# Designing a nanobody against a Microbacterium 4'-phosphopantetheinyl transferase family protein

Target sequence: MRTVVAIGRVGASRSDEAVSAAAASNAARALAVRVAGECFGIGVGKAEIVRLEGGRPVLVPACGLSVSLSHSGTMVAAAVSDGAVGVDVQRQRPVRPGLIERYFAGVWGDARGRAEADAIELWSCMESAAKLTGLGIARFLREHVLHAEGSGWRVEASPATAEGLLAFTRVLWSDDRYVLSVASGRPGAIVEVRWFDADSASSASSS

Starting nanobody, numbered sequentially: DVQLQASGGGSVQAGGSLRLSCVASQNIFNISNMGWYRQVPGSQRERVALITRDSAKVAGSVEGRFTISRDNAKNSIYLQMNNLKPEDSAVYYCRAVILQIYWGQGTQVTVSS

Backbone model:
């Protein structure tokens, strides 16, 4: 199983002003198509990203690859995998008081997982896992239980649901400005991160 | 894989000082952030300090008393803890993030009244 996460900035400008949701979405889609070509050998013009009912992105025609898209502020992320994948990028921001207590009180399978990440990092991981499952975040948190697993979390459906859904999520990057997370259907997925943004961003990631 | 080795804990009287060290097995220049977290039995770990290439910050509860720093040549970060209080007693863990979260093994800090 191979997963490539591409990350970049929209409009390689010194301005950090808001970027339209459409421009960010288009940039994330372009990153996914580029990764499909450069890393997975999908020919130019052979695949495009469309969104299913409910907003889930897919590559068409079917090529055995899954995609996930995310954006926050000027940052965009795209994940491409030969297995199930979710990705999330979040600008660093103050976490509302009690957010973790309010939304995560009933989701922990054991106490160890509560202390493994900052609140925003945990939130990003849950967003990426929810994308893997195809559920919205609110429903996802009501219907799943989290366990600490290695350097991240194993996520499975609540015992009250009919089917066990299994996902694994972790933080890939966290600094002063943003958090990046990934989710997969298997533990220990090998993840490659590539910078496709402005020259300075791609230069910083190359070493 | 990154390995983190934490040290420098021990027992001290209230008002005293300790300096914690965390040595990484690889060059910390390329790690997105590093930090110190602390945990008392039965509680969640809490972030005490965070350092990146561009900034260093400590939690409000220890502001003015704790300072985080790094030495890239030694692949190390440090937590200088001054004016220690009994409520600072905890196991202190260093943490690094690069493609996943890595934890050190922890070092015990005990502050006597």
């Amino acid at each position: 199983m191979r997963t490539v996460v591409a990350i970049g900035r929209v409009g390689a400008s010194r301005s950090d002003e808001a970027v339209s949701a459409a421009a960010a979405s288009n940039a994330a889609r372009a990153l996914a198509v580029r990764v499909a070509g450069e890393c997975f050998g999908i020919g130019v013009g052979k695949a495009e990203i469309v969104r299913l009912e409910g907003g889930r992105p897919v590559l068409v025609p079917a090529c055995g690859l899954s995609v996930s898209l995310s954006h926050s502020g000027t940052m965009v992320a795209a994940a491409v995998s030969d297995g199930a994948v979710g990705v999330d990028v979040q600008r660093q921001r103050p976490v509302r008081p009690g957010l973790i207590e309010r939304y995560f009180a009933g989701v922990w399978g054991d106490a160890r997982g509560r202390a493994e990440a900052d609140a925003i990092e945990l939130w990003s991981c849950m967003e990426s896992a929810a994308k893997l499952t195809g559920l919205g975040i609110a429903r996802f948190l009501r219907e799943h239980v989290l366990h600490a697993e290695g350097s991240g979390w194993r996520v499975e459906a609540s015992p009250a649901t009919a089917e066990g859904l299994l996902a694994f999520t972790r933080v890939l990057w966290s600094d002063d400005r943003y958090v990046l997370s990934v989710a997969s259907g298997r533990p220990g997925a090998i993840v490659e991160v590539r910078w496709f943004d402005a020259d300075s961003a791609s230069s910083a990631s190359s070493s | 894989d990154v390995q983190l080795q934490a040290s420098g804990g021990g027992s001290v009287q209230a008002g005293g000082s300790l300096r914690l060290s965390c040595v990484a097995s690889q060059n910390i220049f390329n790690i997105s952030n590093m930090g110190w977290y602390r945990q008392v039995p039965g509680s969640q770990r809490e972030r005490v300090a965070l350092i990146t290439r561009d900034s260093a910050k400590v939690a409000g509860s220890v502001e003015g008393r704790f300072t985080i720093s790094r030495d890239n040549a030694k692949n190390s970060i440090y937590l200088q803890m001054n004016n220690l209080k009994p409520e600072d007693s905890a196991v202190y863990y260093c943490r690094a993030v690069i493609l996943q979260i890595y934890w050190g093994q922890g070092t015990q800090v005990t502050v006597s009244s």

The structures and binding effects here are model predictions, and experiments might show something different.

## The binder's CDR loops

The first design put glutamine in place of Asn33 and aspartate in place of Ser55. Predicted affinity was far lower, with no reliable pose. Asn33 had hydrogen-bonded to the target's Ser174, and Ser55 to the target's Asp176. Glutamine may have been too long, or aspartate repelled by its acidic neighbor.

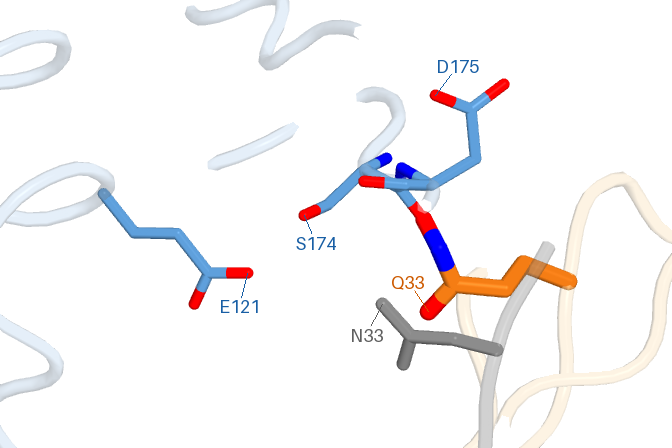
Glutamine (orange) in place of Asn33 (gray), with target residues Glu121, Ser174 and Asp175 in blue. Throughout, dashed lines are the polar contacts of just the one model drawn; some don't hold up in repeat predictions, and the text doesn't count them.

With lysine in place of Arg53 and asparagine in place of Leu99, predicted binding improved, and this became the working design. Neither residue at 53 made a steady contact. Asn99 kept the backbone hydrogen bonds to the target's Arg170 and Leu172 but lost leucine's packing on the target's Val193. These contacts did not explain the gain.

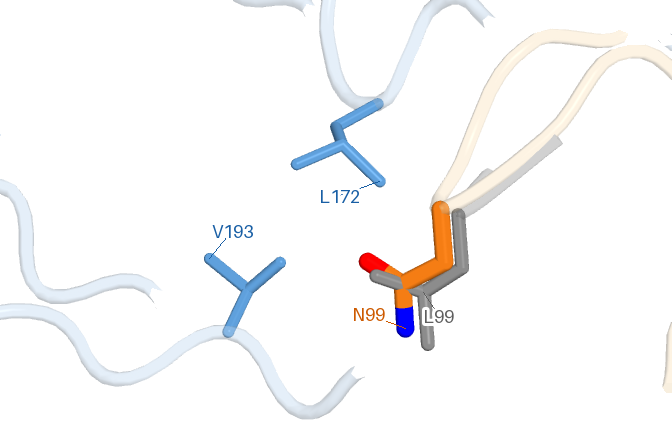
Asparagine in place of Leu99, with target residues Leu172 and Val193.

Phenylalanine in place of Ile31, in CDR1, ranked better and was also carried forward. Isoleucine had no lasting contact, and the new ring only grazed the target's Trp173. However, the binder's Ile98 now packed against that tryptophan, so the benefit may have been indirect.

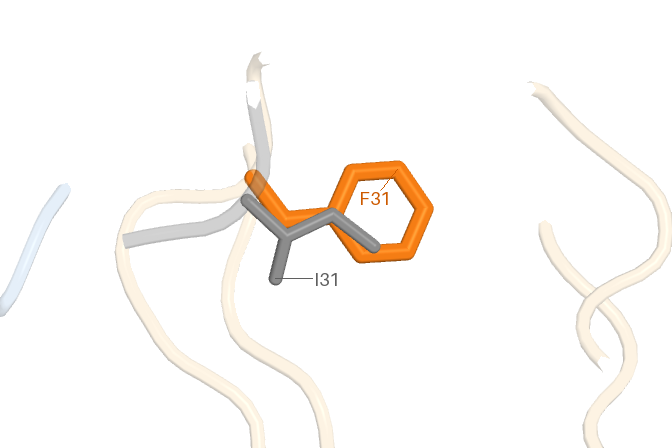
Phenylalanine in place of Ile31, with no target residue close enough to show.

## Binder positions 32 and 95

The next design had leucine in place of Ser32 and threonine in place of Arg95. It ranked far worse than the working design and found no dependable pose. Ser32 had nestled against the target's Trp173 and Ser174, hydrogen-bonding to the latter's backbone, while Arg95 had formed a salt bridge with the target's Glu121. Either substitution could have been responsible.

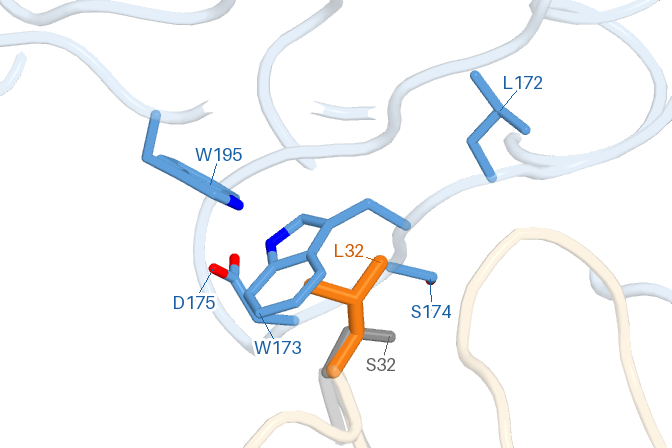
Leucine in place of Ser32, overlaid on the earlier pose, near target residues Trp173, Ser174 and Asp175.

Asparagine in place of Arg95, on its own, greatly reduced predicted binding and left the pose uncertain. A short, neutral amide cannot form a salt bridge, which suggested that CDR3's charge pairing with the target's Glu121 was an anchor.

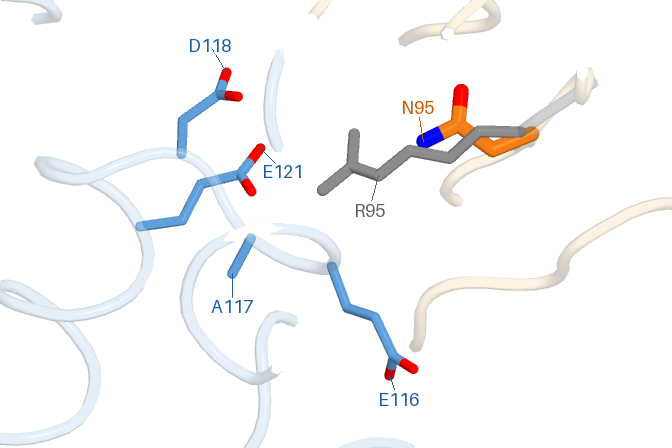
Asparagine in place of Arg95, overlaid on the earlier pose, near target residues Asp118 and Glu121.

Threonine in place of Ser32 gave lower predicted affinity. It merely brushed the target's Trp173 and lost serine's contacts with the target's Ser174. The binder's Ile98 also came off Trp173, and new packing by its Asn33 and Leu50 did not compensate. Even an extra methyl group seemed to crowd this spot.

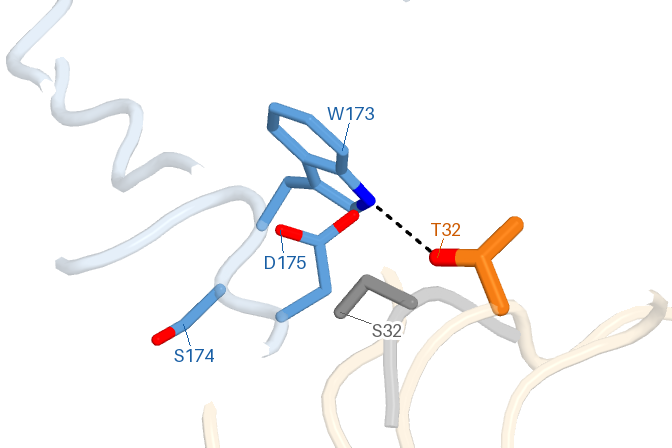
Threonine in place of Ser32, with target residues Trp173, Ser174 and Asp175.

## The target's acidic loop and neighboring strand

Arginine in place of Thr52, in CDR2, ranked far worse. Like threonine, it packed on the target's Asp175 and Asp176, and it added a hydrogen bond to the backbone of the first and a salt bridge with the second. These attractive contacts left the result unexplained, though such a long side chain may have been hard to accommodate.

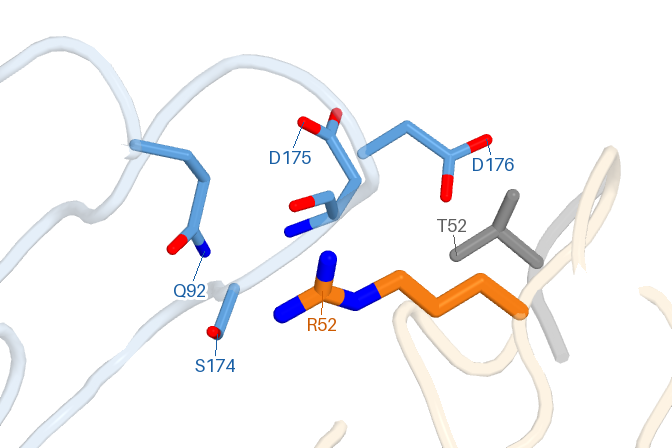
Arginine in place of Thr52, with target residues Asp175 and Asp176.

Predicted binding was reduced with aspartate in place of Asn99. The backbone hydrogen bond to the target's Arg170 survived, but the one to its Leu172 did not. The binder's Gln100 gained a hydrogen bond to the target's Ser151, while Ile98 lost its packing on the target's Trp173. A negative charge may have unsettled CDR3 along this strand, where neutral leucine and asparagine had both held the pairing.

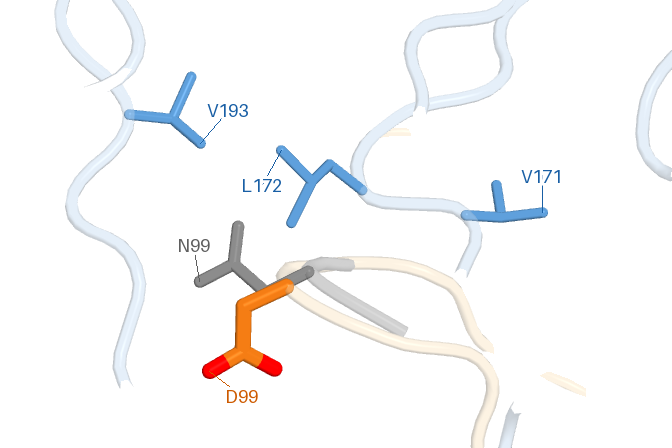
Aspartate in place of Asn99, with target residues Val171, Leu172 and Val193.

Another design combined proline in place of Phe31 with leucine in place of Ser55, and its predicted affinity was much lower. Proline lost the light contact with the target's Trp173, and the binder's adjacent Ser32 let go of the target's Ser174, perhaps because proline constrained the loop. Leucine, lacking a hydroxyl, traded serine's hydrogen bond to the target's Asp176 for a glancing touch. The two effects could not be separated.

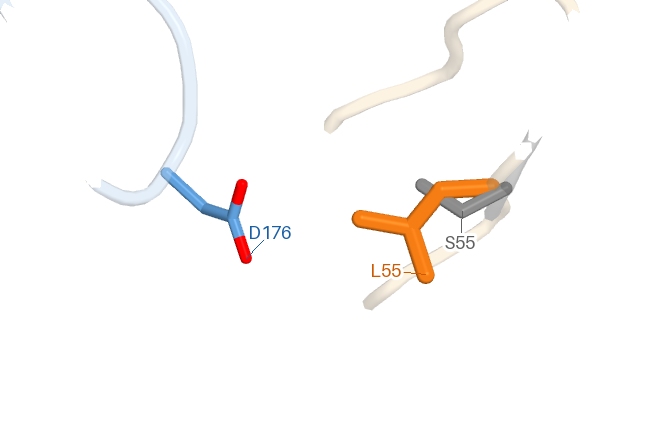
Leucine in place of Ser55 beside the target's Asp176, with the earlier binder overlaid on the new pose.

## Around the target's Glu121 and Asp175

Glycine in place of Asn33, together with leucine in place of Arg95, sharply reduced predicted binding, and no convincing pose emerged. Glycine has no side chain to offer the target's Ser174, and leucine has no charge for its Glu121. Losing Arg95 alone had already been very costly, so this said little about glycine.

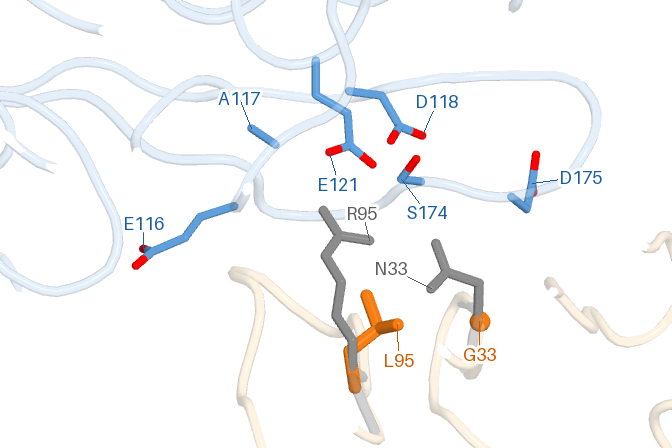
Glycine in place of Asn33 and leucine in place of Arg95, overlaid on the earlier pose, near target residues Glu121 and Ser174.

With lysine in place of Thr52, the design ranked far worse. Lysine kept the packing on the target's Asp175 and Asp176 and hydrogen-bonded to the Asp175 backbone, but the nanobody shifted. Its Tyr37, Asn99 and Gln100 lost contacts with the target's Asp118, Arg170 and Ser151, respectively. As with arginine, a long, positive side chain seemed a poor fit despite the nearby acids.

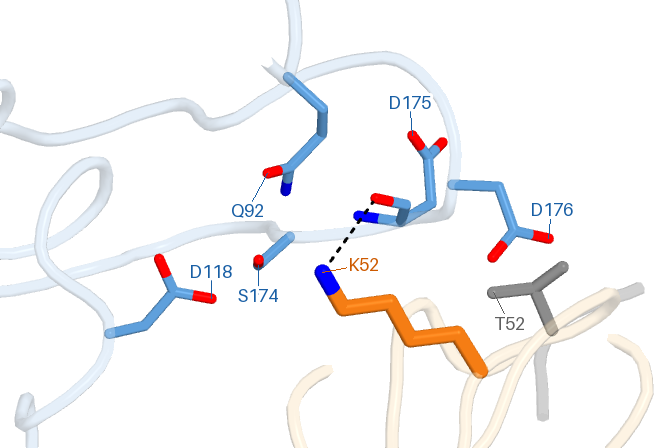
Lysine in place of Thr52, with target residues Asp118, Asp175 and Asp176.

## Around the target's Trp173 and Ser174

Methionine in place of both Val97 and Ile101 gave far lower predicted affinity and no trustworthy pose. Val97 had rested on the target's Trp173, and Ile101 on its Ala117 and Val171. Methionine is also hydrophobic, but longer and more flexible, so one or both CDR3 sites may have needed a compact, branched shape.

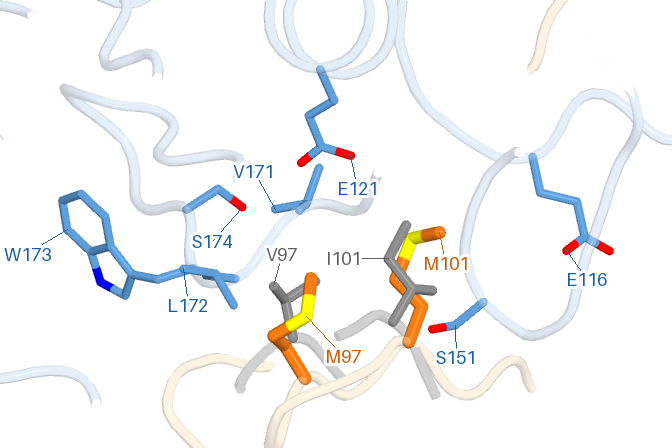
Methionine in place of Val97 and Ile101, near target residues Val171 and Trp173.

Lysine in place of Ser32 greatly reduced predicted binding, leaving the pose unresolved. Serine's snug fit against the target's Trp173 and Ser174 probably left no room for a long, charged chain, consistent with the threonine result.

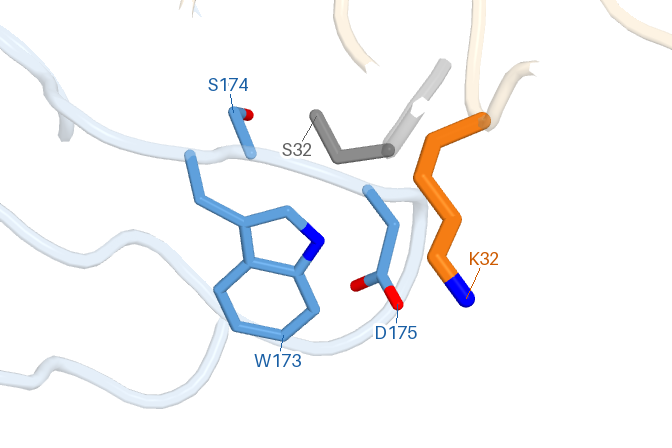
Lysine in place of Ser32, with target residues Trp173, Ser174 and Asp175.

Lysine in place of Ser32 was then paired with valine in place of Asp54. This design ranked far worse than the working design and had no credible pose. Valine removed a negative charge that had sat near the target's Asp176, but any relief from repulsion did not rescue the lysine.

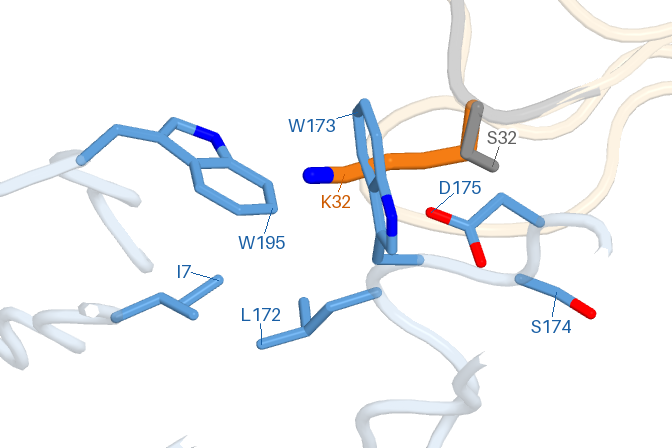
Lysine in place of Ser32, overlaid on the earlier pose, near target residues Trp173, Ser174 and Asp175.

Threonine in place of Asn33 improved predicted binding and was kept. It preserved the hydrogen bond to the backbone of the target's Ser174 and added packing on that residue and Asp175. On the binder, Tyr37 gained packing on the target's Asp118, Leu50 packed on its Asp175, and Arg47 formed a salt bridge with its Glu121. Ser32 lost its contacts, so its hydrogen bond appeared dispensable. The compact threonine may have let the framework settle closer.

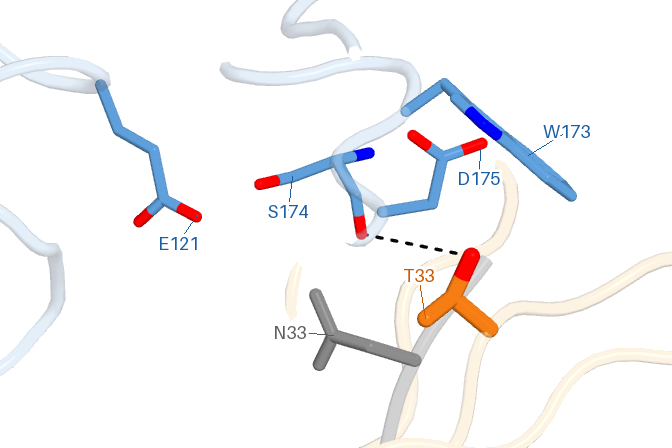
Threonine in place of Asn33, with target residues Glu121, Trp173, Ser174 and Asp175.

## What the target wants from a binder

The best design carried Phe31, Thr33, Lys53 and Asn99. It ranked far better than the start, with a confidently predicted interface.

Its sequence: DVQLQASGGGSVQAGGSLRLSCVASQNIFNFSTMGWYRQVPGSQRERVALITKDSAKVAGSVEGRFTISRDNAKNSIYLQMNNLKPEDSAVYYCRAVINQIYWGQGTQVTVSS

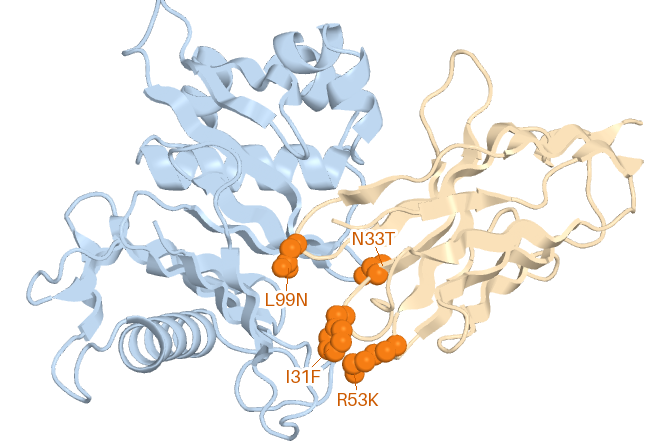
The final complex, with the target pale blue, the binder pale orange and the substituted side chains as orange spheres.

The predictions favored positive binder residues at particular sites: Arg95 facing the target's Glu121, Arg47 facing Asp118 and Glu121, and Lys57 facing Asp176. Of these, only Arg95 was varied, and every design without it ranked far worse. The binder's Tyr37 and Trp103 added hydrogen bonds and packing at the target's Asp118 and Glu116.

In the binder's CDR3, the predictions favored a neutral residue at 99, its backbone bonded to the target's Arg170 and Leu172, flanked by branched, hydrophobic Val97 and Ile101. In CDR1, they favored phenylalanine at 31, a small serine at 32 and a compact hydrogen-bonding threonine at 33, next to the target's Ser174.

They disfavored larger side chains at binder position 32, long positive ones at 52, aspartate at 99 and methionines at 97 and 101 together. Both replacements of Ser55 also fared badly, though each came with another substitution.